# Substitutions in an antibody Fv against a bacterial DUF2695 protein

The target is a bacterial DUF2695 domain-containing protein, and the sequence used here may be just one domain of it. Its site is mostly helical, with a loop that runs between hydrophobic and charged surface residues.

Target sequence: MPVVRKREIENLEQLSGEELEAFLDSLPEQQHTISDLIDFVEDELYENECNHSLQYSMRFMMDNRLDFPKLTSWLNENGGYCDCKVMEQIAPIWRAKFGDD

Starting Fv: VH: QVQLVQSGAEVKKPGASVKVSCKASGYDFLSYAIEWVRQAPRQGLEWMGEIFPILDIVRLNQKFKDRVTMTRDTSTSTVYMELSSLRSEDTAVYYCARTGPSGSLAYWGQGTLVTVSS VL: DIVMTQTPLSLSVTPGQPASISCRSSQSLVDKYGRNLLYWYLHKPGQPPQLLIYEASKRASGVPDRFSGSGSGTDFTLKISRVEAEDVGVYYCMQGRYLPGTFGGGTKVEIK

In silico complex, binder last:
Amino acid sequence: MPVVRKREIENLEQLSGEELEAFLDSLPEQQHTISDLIDFVEDELYENECNHSLQYSMRFMMDNRLDFPKLTSWLNENGGYCDCKVMEQIAPIWRAKFGDD
Amino acid sequence: QVQLVQSGAEVKKPGASVKVSCKASGYDFLSYAIEWVRQAPRQGLEWMGEIFPILDIVRLNQKFKDRVTMTRDTSTSTVYMELSSLRSEDTAVYYCARTGPSGSLAYWGQGTLVTVSS
Amino acid sequence: DIVMTQTPLSLSVTPGQPASISCRSSQSLVDKYGRNLLYWYLHKPGQPPQLLIYEASKRASGVPDRFSGSGSGTDFTLKISRVEAEDVGVYYCMQGRYLPGTFGGGTKVEIK
Repeated sequence: MPVVRKREIENLEQLSGEELEAFLDSLPEQQHTISDLIDFVEDELYENECNHSLQYSMRFMMDNRLDFPKLTSWLNENGGYCDCKVMEQIAPIWRAKFGDD
Repeated sequence: QVQLVQSGAEVKKPGASVKVSCKASGYDFLSYAIEWVRQAPRQGLEWMGEIFPILDIVRLNQKFKDRVTMTRDTSTSTVYMELSSLRSEDTAVYYCARTGPSGSLAYWGQGTLVTVSS
Repeated sequence: DIVMTQTPLSLSVTPGQPASISCRSSQSLVDKYGRNLLYWYLHKPGQPPQLLIYEASKRASGVPDRFSGSGSGTDFTLKISRVEAEDVGVYYCMQGRYLPGTFGGGTKVEIK
């Protein structure tokens, strides 16, 4: 059986102080950029179906001149191997920590 | 090491088409955009467009949109730029370049001279 | 299209002396994340262009520290603290904030 590795964001809601600062420093992009990516993907999926790729995530990266390899790797490591998985596996955890304030 | 090797020089008549190839190596071909820039004799640099191989998405300078086609072949890690309805003012050196930080053009091919003469 | 205006058109520089090139854009190049999407390239004779500076002030890998970029918004400067013979060529600024990307007209740097 393959070993399931712990996702980096799994305990995000529990992080505070220096641990939270270290997490933020480890991100492939600024926190606000990742929040904007999630919002963009959500907006696109309101009118379009996921084609089981990172199509809309990558469109956001293209539009904003972002680093594809680092950001796509980060999304994959956290369960976001397609746009619908970004919304299912990443967005709820991210928004619980950062999204309402 | 990142390398972009372009096809050889071409001489064309007005009205013809030219297809320039750009073979990439030394990096994950799907992870970076390739852009095309040209330089006419005694002129500056002109951005023509870009292709994102992973999604086969192309963005073109509107100046060229009806005459330029950009494609890629993932099995050979090669992008192509085809310019149709050639005019004498299309005589230029055509470069492909791979993106780097912040959308910069970090690695350049050697250039392909296209000469359009009657 | 965004107009990029470079000055001067050419420079003739004594080796070891500084050089300064100005680039002005018709609109702000600051993106929504605070980055200035402005690049500097050097086009040496017989070679393809090479990236010197990205994000207005960040040196690309392998670029000597005698090259520095500064500026924000619409006004940008490339400085060479001590011009060397290998620095001869045409310098271009480019903006990447808006499609299509656009280049300045170039500044030819020569040794006198």

All structures and outcomes are computed, not measured: changes in binding come from how a structure predictor rates each variant's interface.

Binder residues are marked HC (heavy chain) or LC (light chain), and unmarked residues belong to the target. Numbering runs sequentially along each chain, not by an antibody scheme. Each round modifies the incumbent, the best design so far.

In the starting model, HC E35 and HC E50 form salt bridges with target R65. CDR-H2 covers Q55, M58, M62 and F68 and pairs with D63, while CDR-L1 meets T33, D36, N64 and the backbone of R65.

## Round 1: HC L30N + LC G96L

HC L30, in CDR-H1, has no stable target contact, and LC G96, in CDR-L3, hydrogen-bonds to R65 through its backbone. With asparagine and leucine in their places, the Fv is a better predicted binder and becomes the incumbent. HC N30 stays off the target, while LC L96 lies against R65. Leucine may help by covering the arginine's hydrocarbon stem, though the substitutions are not tested separately.

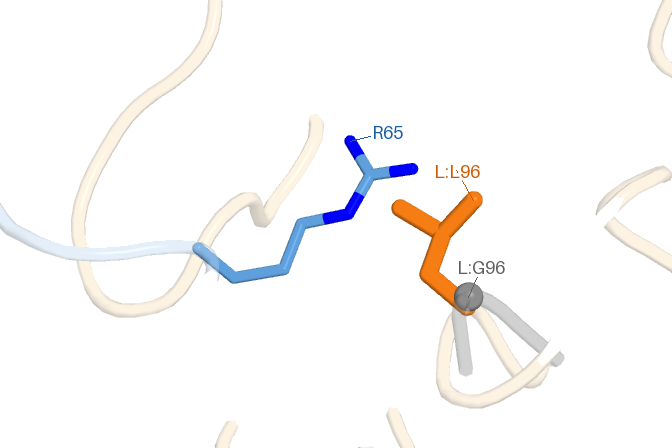
LC G96L beside target R65, with the old side chain gray, the new one orange and target residues blue. In every panel, a dashed line is a polar contact in that particular model; a bond that most other predictions lack is treated as absent in the text.

## Round 2: LC G34R + LC G101L

Two glycines, in CDR-L1 and CDR-L3, receive large side chains, and neither has a lasting target contact beforehand. Predicted affinity decreases. LC R34 finds no partner, and LC L101 only grazes R65. The loops may need glycine's small size or backbone freedom, but the contacts do not settle this.

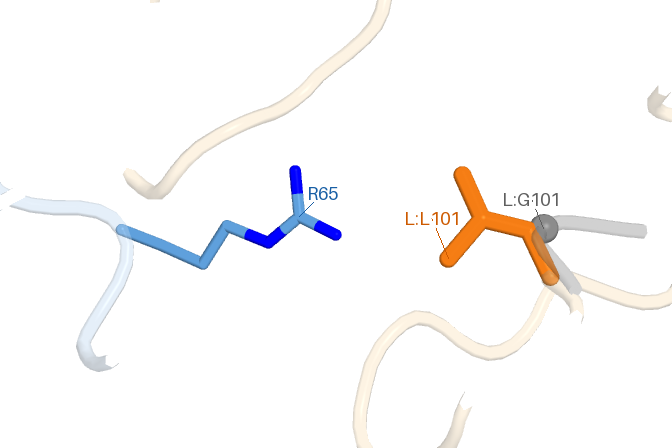
LC G101L with target R65.

## Round 3: HC Y32N + LC L96K

Asparagine replaces the CDR-H1 tyrosine resting on P69, and lysine replaces the leucine against R65. The pair is predicted to impair binding. HC N32 loses touch with the target. LC K96 still lies along R65 and makes a backbone hydrogen bond to it, but brings a positive charge close. Repulsion and the loss of ring packing on proline are both plausible costs.

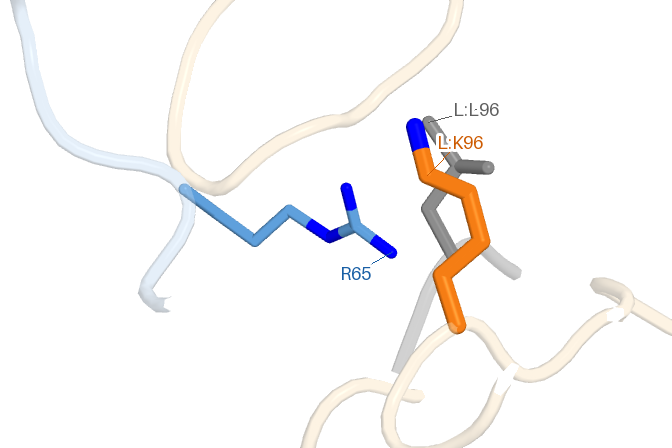
LC L96K with target R65.

## Round 4: HC E50D + LC R35Q

HC E50, in CDR-H2, forms a salt bridge with R65, and LC R35, in CDR-L1, hydrogen-bonds to the backbone of N64 and R65. Shortening both gives a far poorer predicted binder. The model cannot place the Fv reliably, so no new contacts can be read. Aspartate may fall short of R65, and glutamine may not reproduce arginine's hold on the backbone.

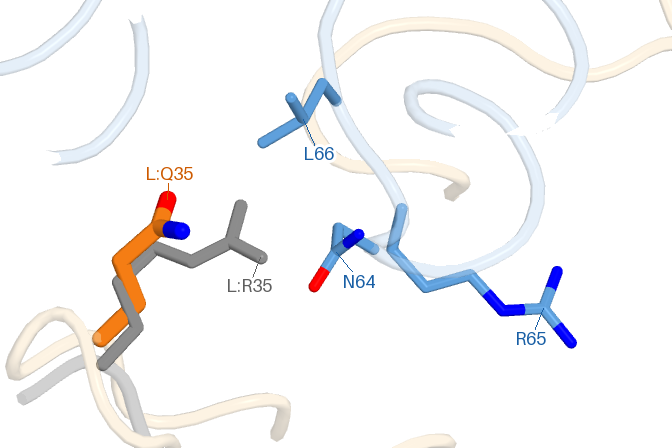
LC R35Q with target N64, R65 and L66.

## Round 5: HC I54V + HC R59F

Both positions lie in CDR-H2, where HC I54 sits against M58, and HC R59 lies along M62 and forms a salt bridge with D63. Predicted affinity decreases sharply. HC V54 keeps its contact with M58, whereas HC F59 merely brushes target R59. Losing the D63 charge pair and the M62 packing is the likelier cause, although the valine may contribute.

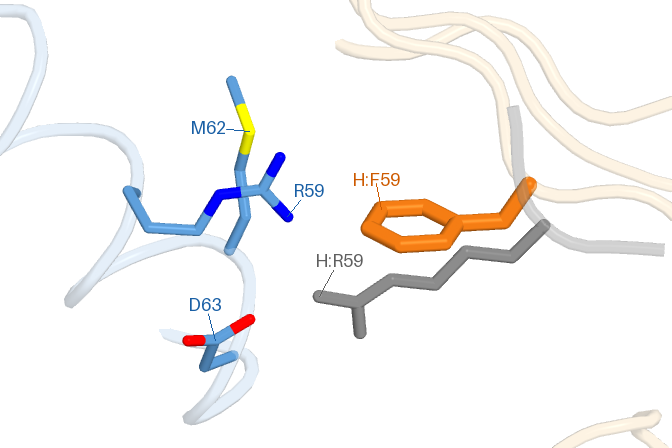
HC R59F with target R59, M62 and D63.

## Round 6: HC S31N + LC L96G

HC S31, in CDR-H1, lightly touches F68 and P69. It becomes asparagine, while the leucine against R65 reverts to glycine. By the model, this variant is less likely to bind. HC N31 adds only a glancing contact with M58, and LC G96 bonds to R65 through its backbone without the side-chain packing. This fits a useful role for the leucine, again without isolating it.

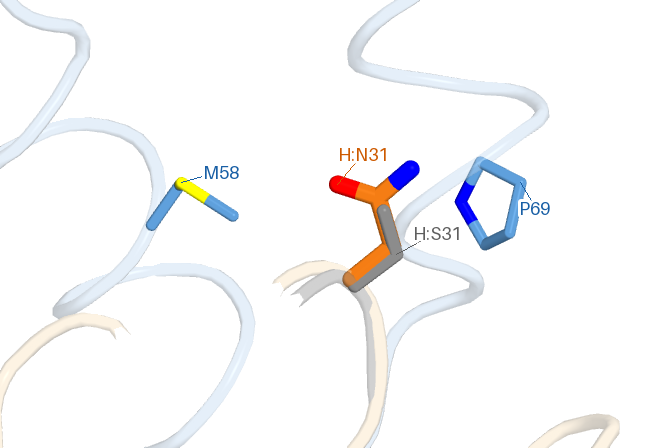
HC S31N with target M58 and P69.

## Round 7: HC E50D + LC R35S

The glutamate paired with R65 again becomes aspartate, and this time serine replaces the arginine that holds the N64 and R65 backbone. The combination is predicted to be severely damaging. No dependable bound arrangement emerges. Serine is probably too short to reach that backbone, but HC E50D, shared with round 4, could also account for both results.

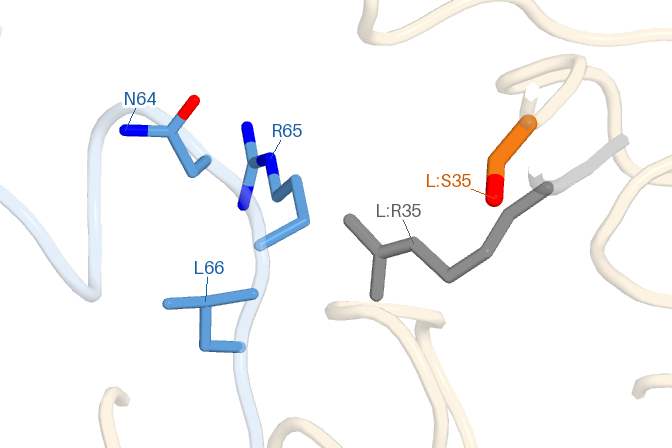
LC R35S with target N64, R65 and L66.

## Round 8: HC S31V + LC L96E

Valine replaces the serine at the edge of F68 and P69, and glutamate replaces the leucine beside R65. The result is a poorer predicted binder. Yet HC V31 settles against P69, LC E96 both packs and forms a salt bridge with R65, and HC L55 gains M58. These contacts do not explain the decline. One possibility is that burying another acid near HC E35 and HC E50 costs more than the salt bridge returns.

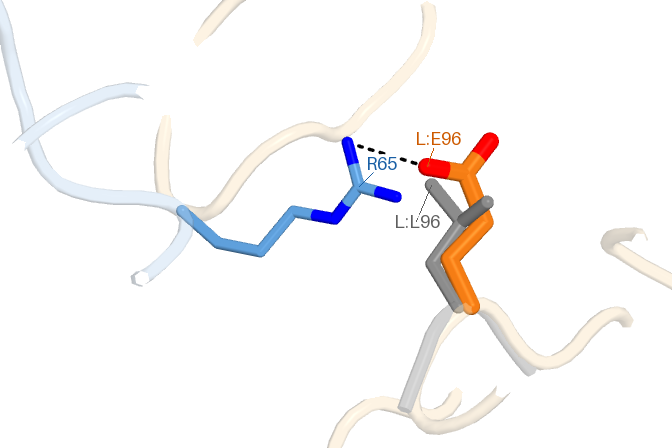
LC L96E with target R65.

## Round 9: HC R59Q + LC R35E

The arginine contacting M62 and D63 becomes neutral, and the one bonded to the N64 and R65 backbone becomes acidic. The model rates this Fv far less likely to bind and gives it no trustworthy placement. Glutamine cannot form a salt bridge with D63, and glutamate cannot donate hydrogen bonds to backbone carbonyls, so either substitution could be responsible.

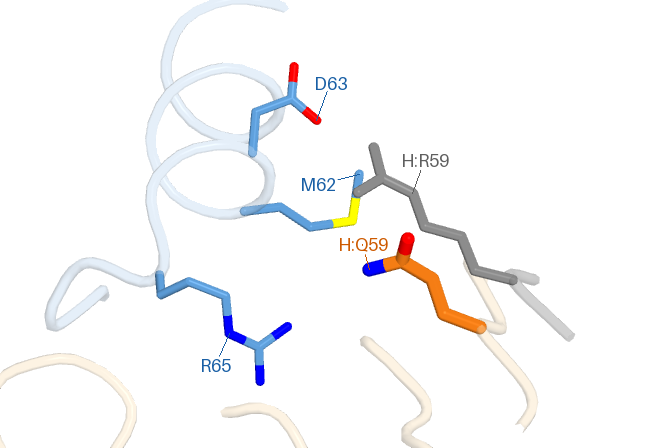
HC R59Q with target M62, D63 and R65.

## Round 10: HC S102L + LC Y33S

HC S102, in CDR-H3, skims R65. LC Y33, in CDR-L1, lies across T33, D36 and N64 and hydrogen-bonds to D36. With leucine and serine substituted, predicted affinity decreases.

HC L102 still only skims R65, and LC S33 trades the tyrosine's contacts for hydrogen bonds to Q30 and T33. LC R35 gains a salt bridge with E29 but releases the R65 backbone, and HC L55 picks up M58. The new contacts apparently do not make up for those lost.

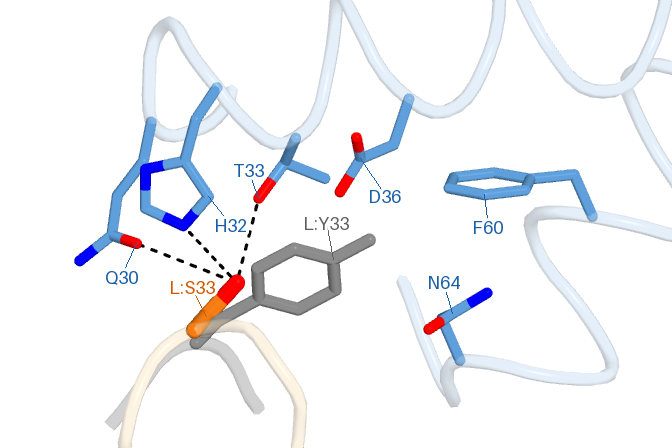
LC Y33S with target Q30, H32, T33, D36, F60 and N64.

## Round 11: HC Y32T + HC L55Q

Threonine takes the place of the tyrosine on P69, and glutamine that of the CDR-H2 leucine against target Q55. Together they are predicted to be damaging. HC T32 makes only faint contact with F68 and P69, while HC Q55 stays against target Q55. As in round 3, a small polar residue seems a poor stand-in for the aromatic ring, though the loss of leucine's hydrophobicity may also matter.

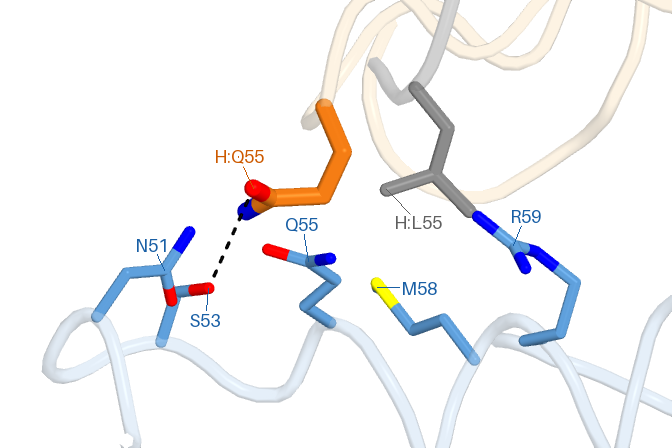
HC L55Q with target N51, S53, Q55, M58 and R59.

## Round 12: LC R35E + LC L96W

This round reverses the charge of the arginine on the N64 and R65 backbone and enlarges the leucine beside R65 to tryptophan. It is predicted to impair binding greatly, and the modelled complex is too uncertain to interpret. Tryptophan may crowd R65. However, every variant so far that replaces LC R35 has lacked a reliable placement, which suggests that this arginine helps position the Fv.

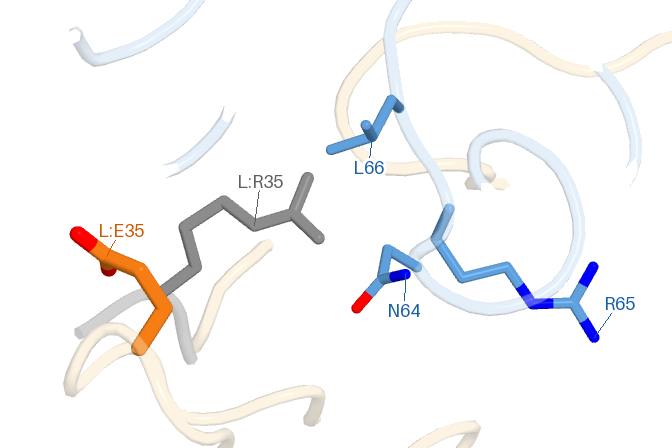
LC R35E with target N64, R65 and L66.

## Round 13: HC L55H + LC Y33T

Histidine replaces the leucine on target Q55, and threonine replaces the tyrosine spanning T33, D36 and N64. The variant is a poorer predicted binder. HC H55 just reaches S53 and Q55, and LC T33 retains only the packing with target T33. The missing D36 hydrogen bond and looser packing at both positions probably explain the result.

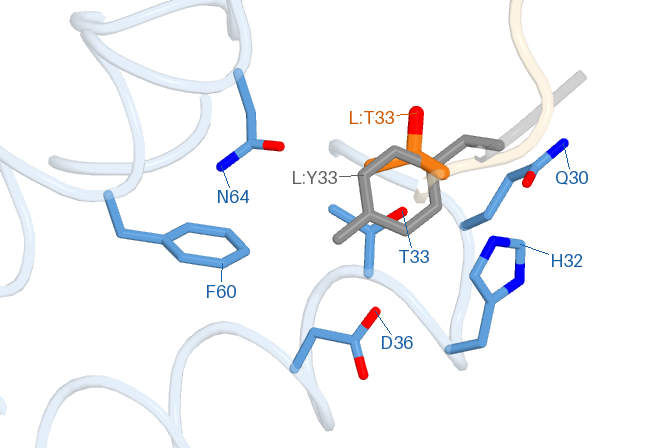
LC Y33T with target Q30, H32, T33, D36, F60 and N64.

## Round 14: HC I57V + HC G100S

HC I57, in CDR-H2, rests on M62 and is trimmed to valine. HC G100, in CDR-H3, has no persistent target contact and becomes serine. Predicted affinity increases, and both substitutions join those from round 1 in the incumbent.

HC V57 keeps M62, and HC S100 has no steady contact of its own. Elsewhere, HC P101 now meets D67, HC S102 forms a backbone-to-backbone hydrogen bond with R65, and HC L55 reaches M58. The benefit may be indirect, through a shift in how the heavy-chain loops sit.

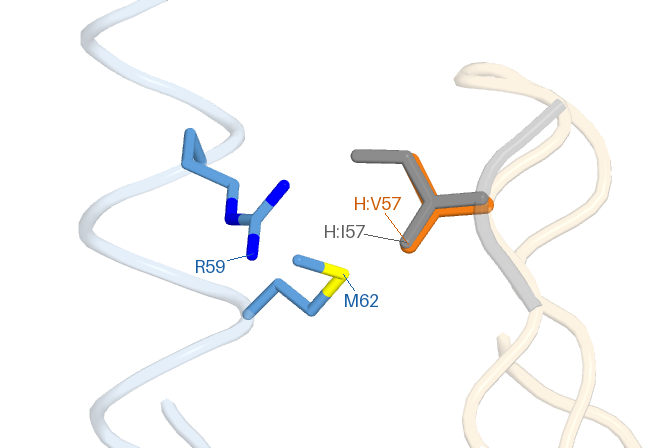
HC I57V with target R59 and M62.

## Round 15: LC Y33L + LC R35H

In the incumbent, LC Y33 covers T33 and N64 and hydrogen-bonds to D36 and, through its backbone, to Q30. LC R35 still holds the N64 and R65 backbone. Leucine and histidine here make binding less likely, by the model. LC L33 fits against T33, N64 and L66 without the hydrogen bonds, and LC H35 makes no stable contact. Packing alone seems insufficient on this polar part of the site.

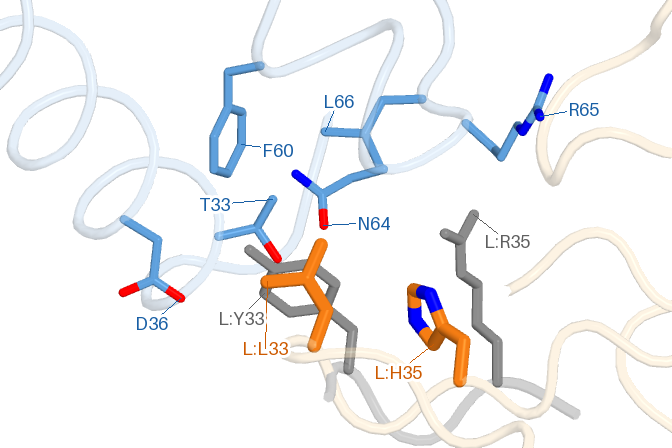
LC Y33L + LC R35H with target T33, D36, F60, N64, R65 and L66.

## Round 16: HC G103S + LC R97Y

HC G103, in CDR-H3, is in marginal contact with R65, and LC R97, in CDR-L3, has no regular partner on the target. Changing them to serine and tyrosine is predicted to be advantageous, and this variant becomes the incumbent.

HC S103 lies against R65 and hydrogen-bonds to it, while LC Y97 stays off the target. HC S100 and the HC S102 backbone gain hydrogen bonds to D67, and LC L37 closes on R65. In exchange, R65 loses its HC E35 salt bridge and HC S102 backbone bond, and HC P101 eases away from D67. The reorganized polar contacts may drive the gain, though removing a positive charge from CDR-L3 could also help.

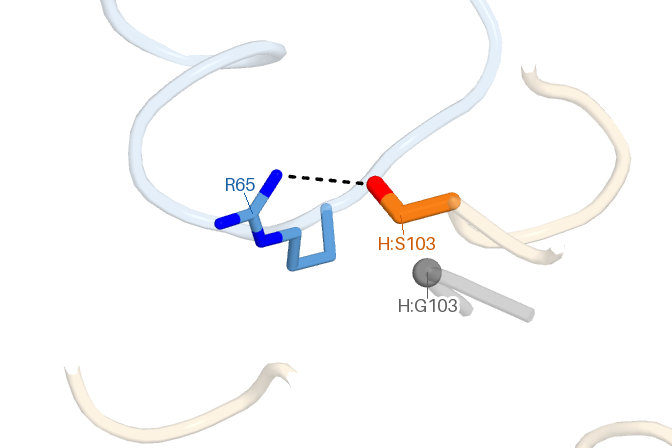
HC G103S with target R65.

## Round 17: HC E35T + HC S103D

Threonine replaces the CDR-H1 glutamate that now only brushes R65, and aspartate replaces the serine hydrogen-bonded to R65. Predicted affinity decreases steeply. Neither new residue holds a target contact. The D67 hydrogen bonds from HC S100 and HC S102 disappear, as does a salt bridge between LC K32 and D36. Relocating the negative charge appears to disturb the wider interface without giving R65 a new partner.

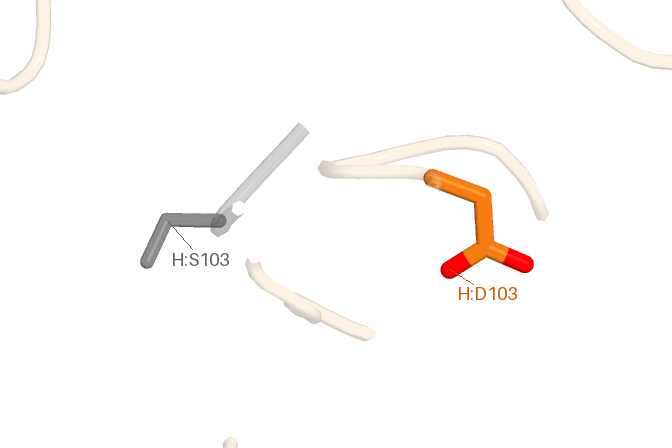
HC S103D, with the old binder laid onto the new pose and no target residue near enough to draw.

## Round 18: HC V57M + HC P101N

The valine on M62 lengthens to methionine, and the CDR-H3 proline at the edge of D67 becomes asparagine. This Fv is a much poorer predicted binder. HC M57 contacts target R59 as well as M62, and HC N101 still grazes D67, but HC S100 loses its hydrogen bond to D67. Such modest changes hardly explain so large a drop. Proline may be shaping the loop, or methionine may be too bulky.

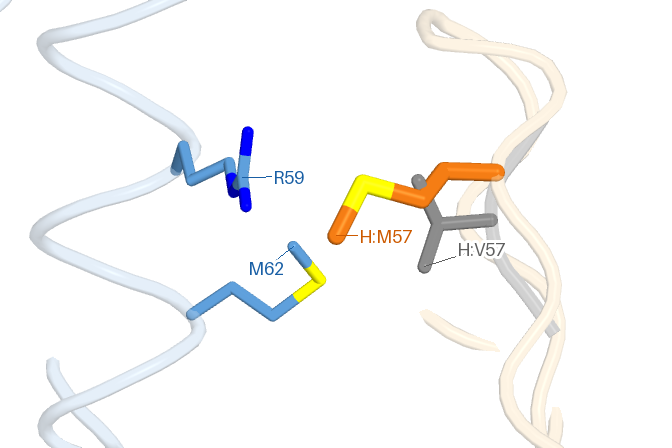
HC V57M with target R59 and M62.

## The resulting design

The best design is the incumbent from round 16, carrying HC L30N + HC I57V + HC G100S + HC G103S + LC G96L + LC R97Y. It is a far better predicted binder than the starting Fv, and its interface is modelled with confidence.

Final Fv: VH: QVQLVQSGAEVKKPGASVKVSCKASGYDFNSYAIEWVRQAPRQGLEWMGEIFPILDVVRLNQKFKDRVTMTRDTSTSTVYMELSSLRSEDTAVYYCARTSPSSSLAYWGQGTLVTVSS VL: DIVMTQTPLSLSVTPGQPASISCRSSQSLVDKYGRNLLYWYLHKPGQPPQLLIYEASKRASGVPDRFSGSGSGTDFTLKISRVEAEDVGVYYCMQLYYLPGTFGGGTKVEIK

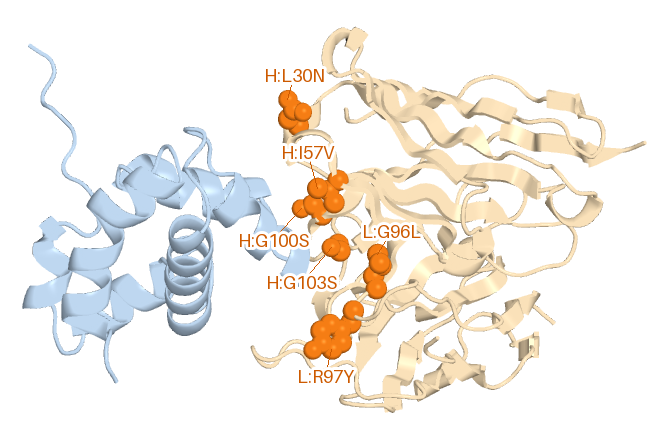
The whole final complex, with the target pale blue, the binder pale orange and side chains that differ from the start as orange spheres.

## What this target wants from a binder

Because substitutions always come in pairs here, preferences at single positions are inferences. The predictions favor surrounding target R65 with complementary groups: glutamate at HC 50 for its charge, serine at HC 103 for a hydrogen bond, leucines at LC 37 and LC 96 for packing, and arginine at LC 35 for the backbone of N64 and R65. Nearby, they favor a CDR-H3 that hydrogen-bonds to D67, with serine at HC 100 and proline retained at HC 101.

Over M58, M62 and F68, the favored surface is hydrophobic, made of HC F52, HC I54, HC L55 and a compact HC V57, with HC R59 pairing with D63. Tyrosines suit the flanks: HC Y32 rests on P69, and LC Y33 combines packing with a hydrogen bond to D36, which LC K32 also engages.

The predictions argue against replacing LC R35 or HC R59, shortening HC E50, or shrinking either tyrosine. They also disfavor variants with glycine, a charged residue or tryptophan at LC 96. Even beside the positively charged R65, variants with a new acid at LC 96 or HC 103 fare worse in the model than those with a well-fitted neutral side chain.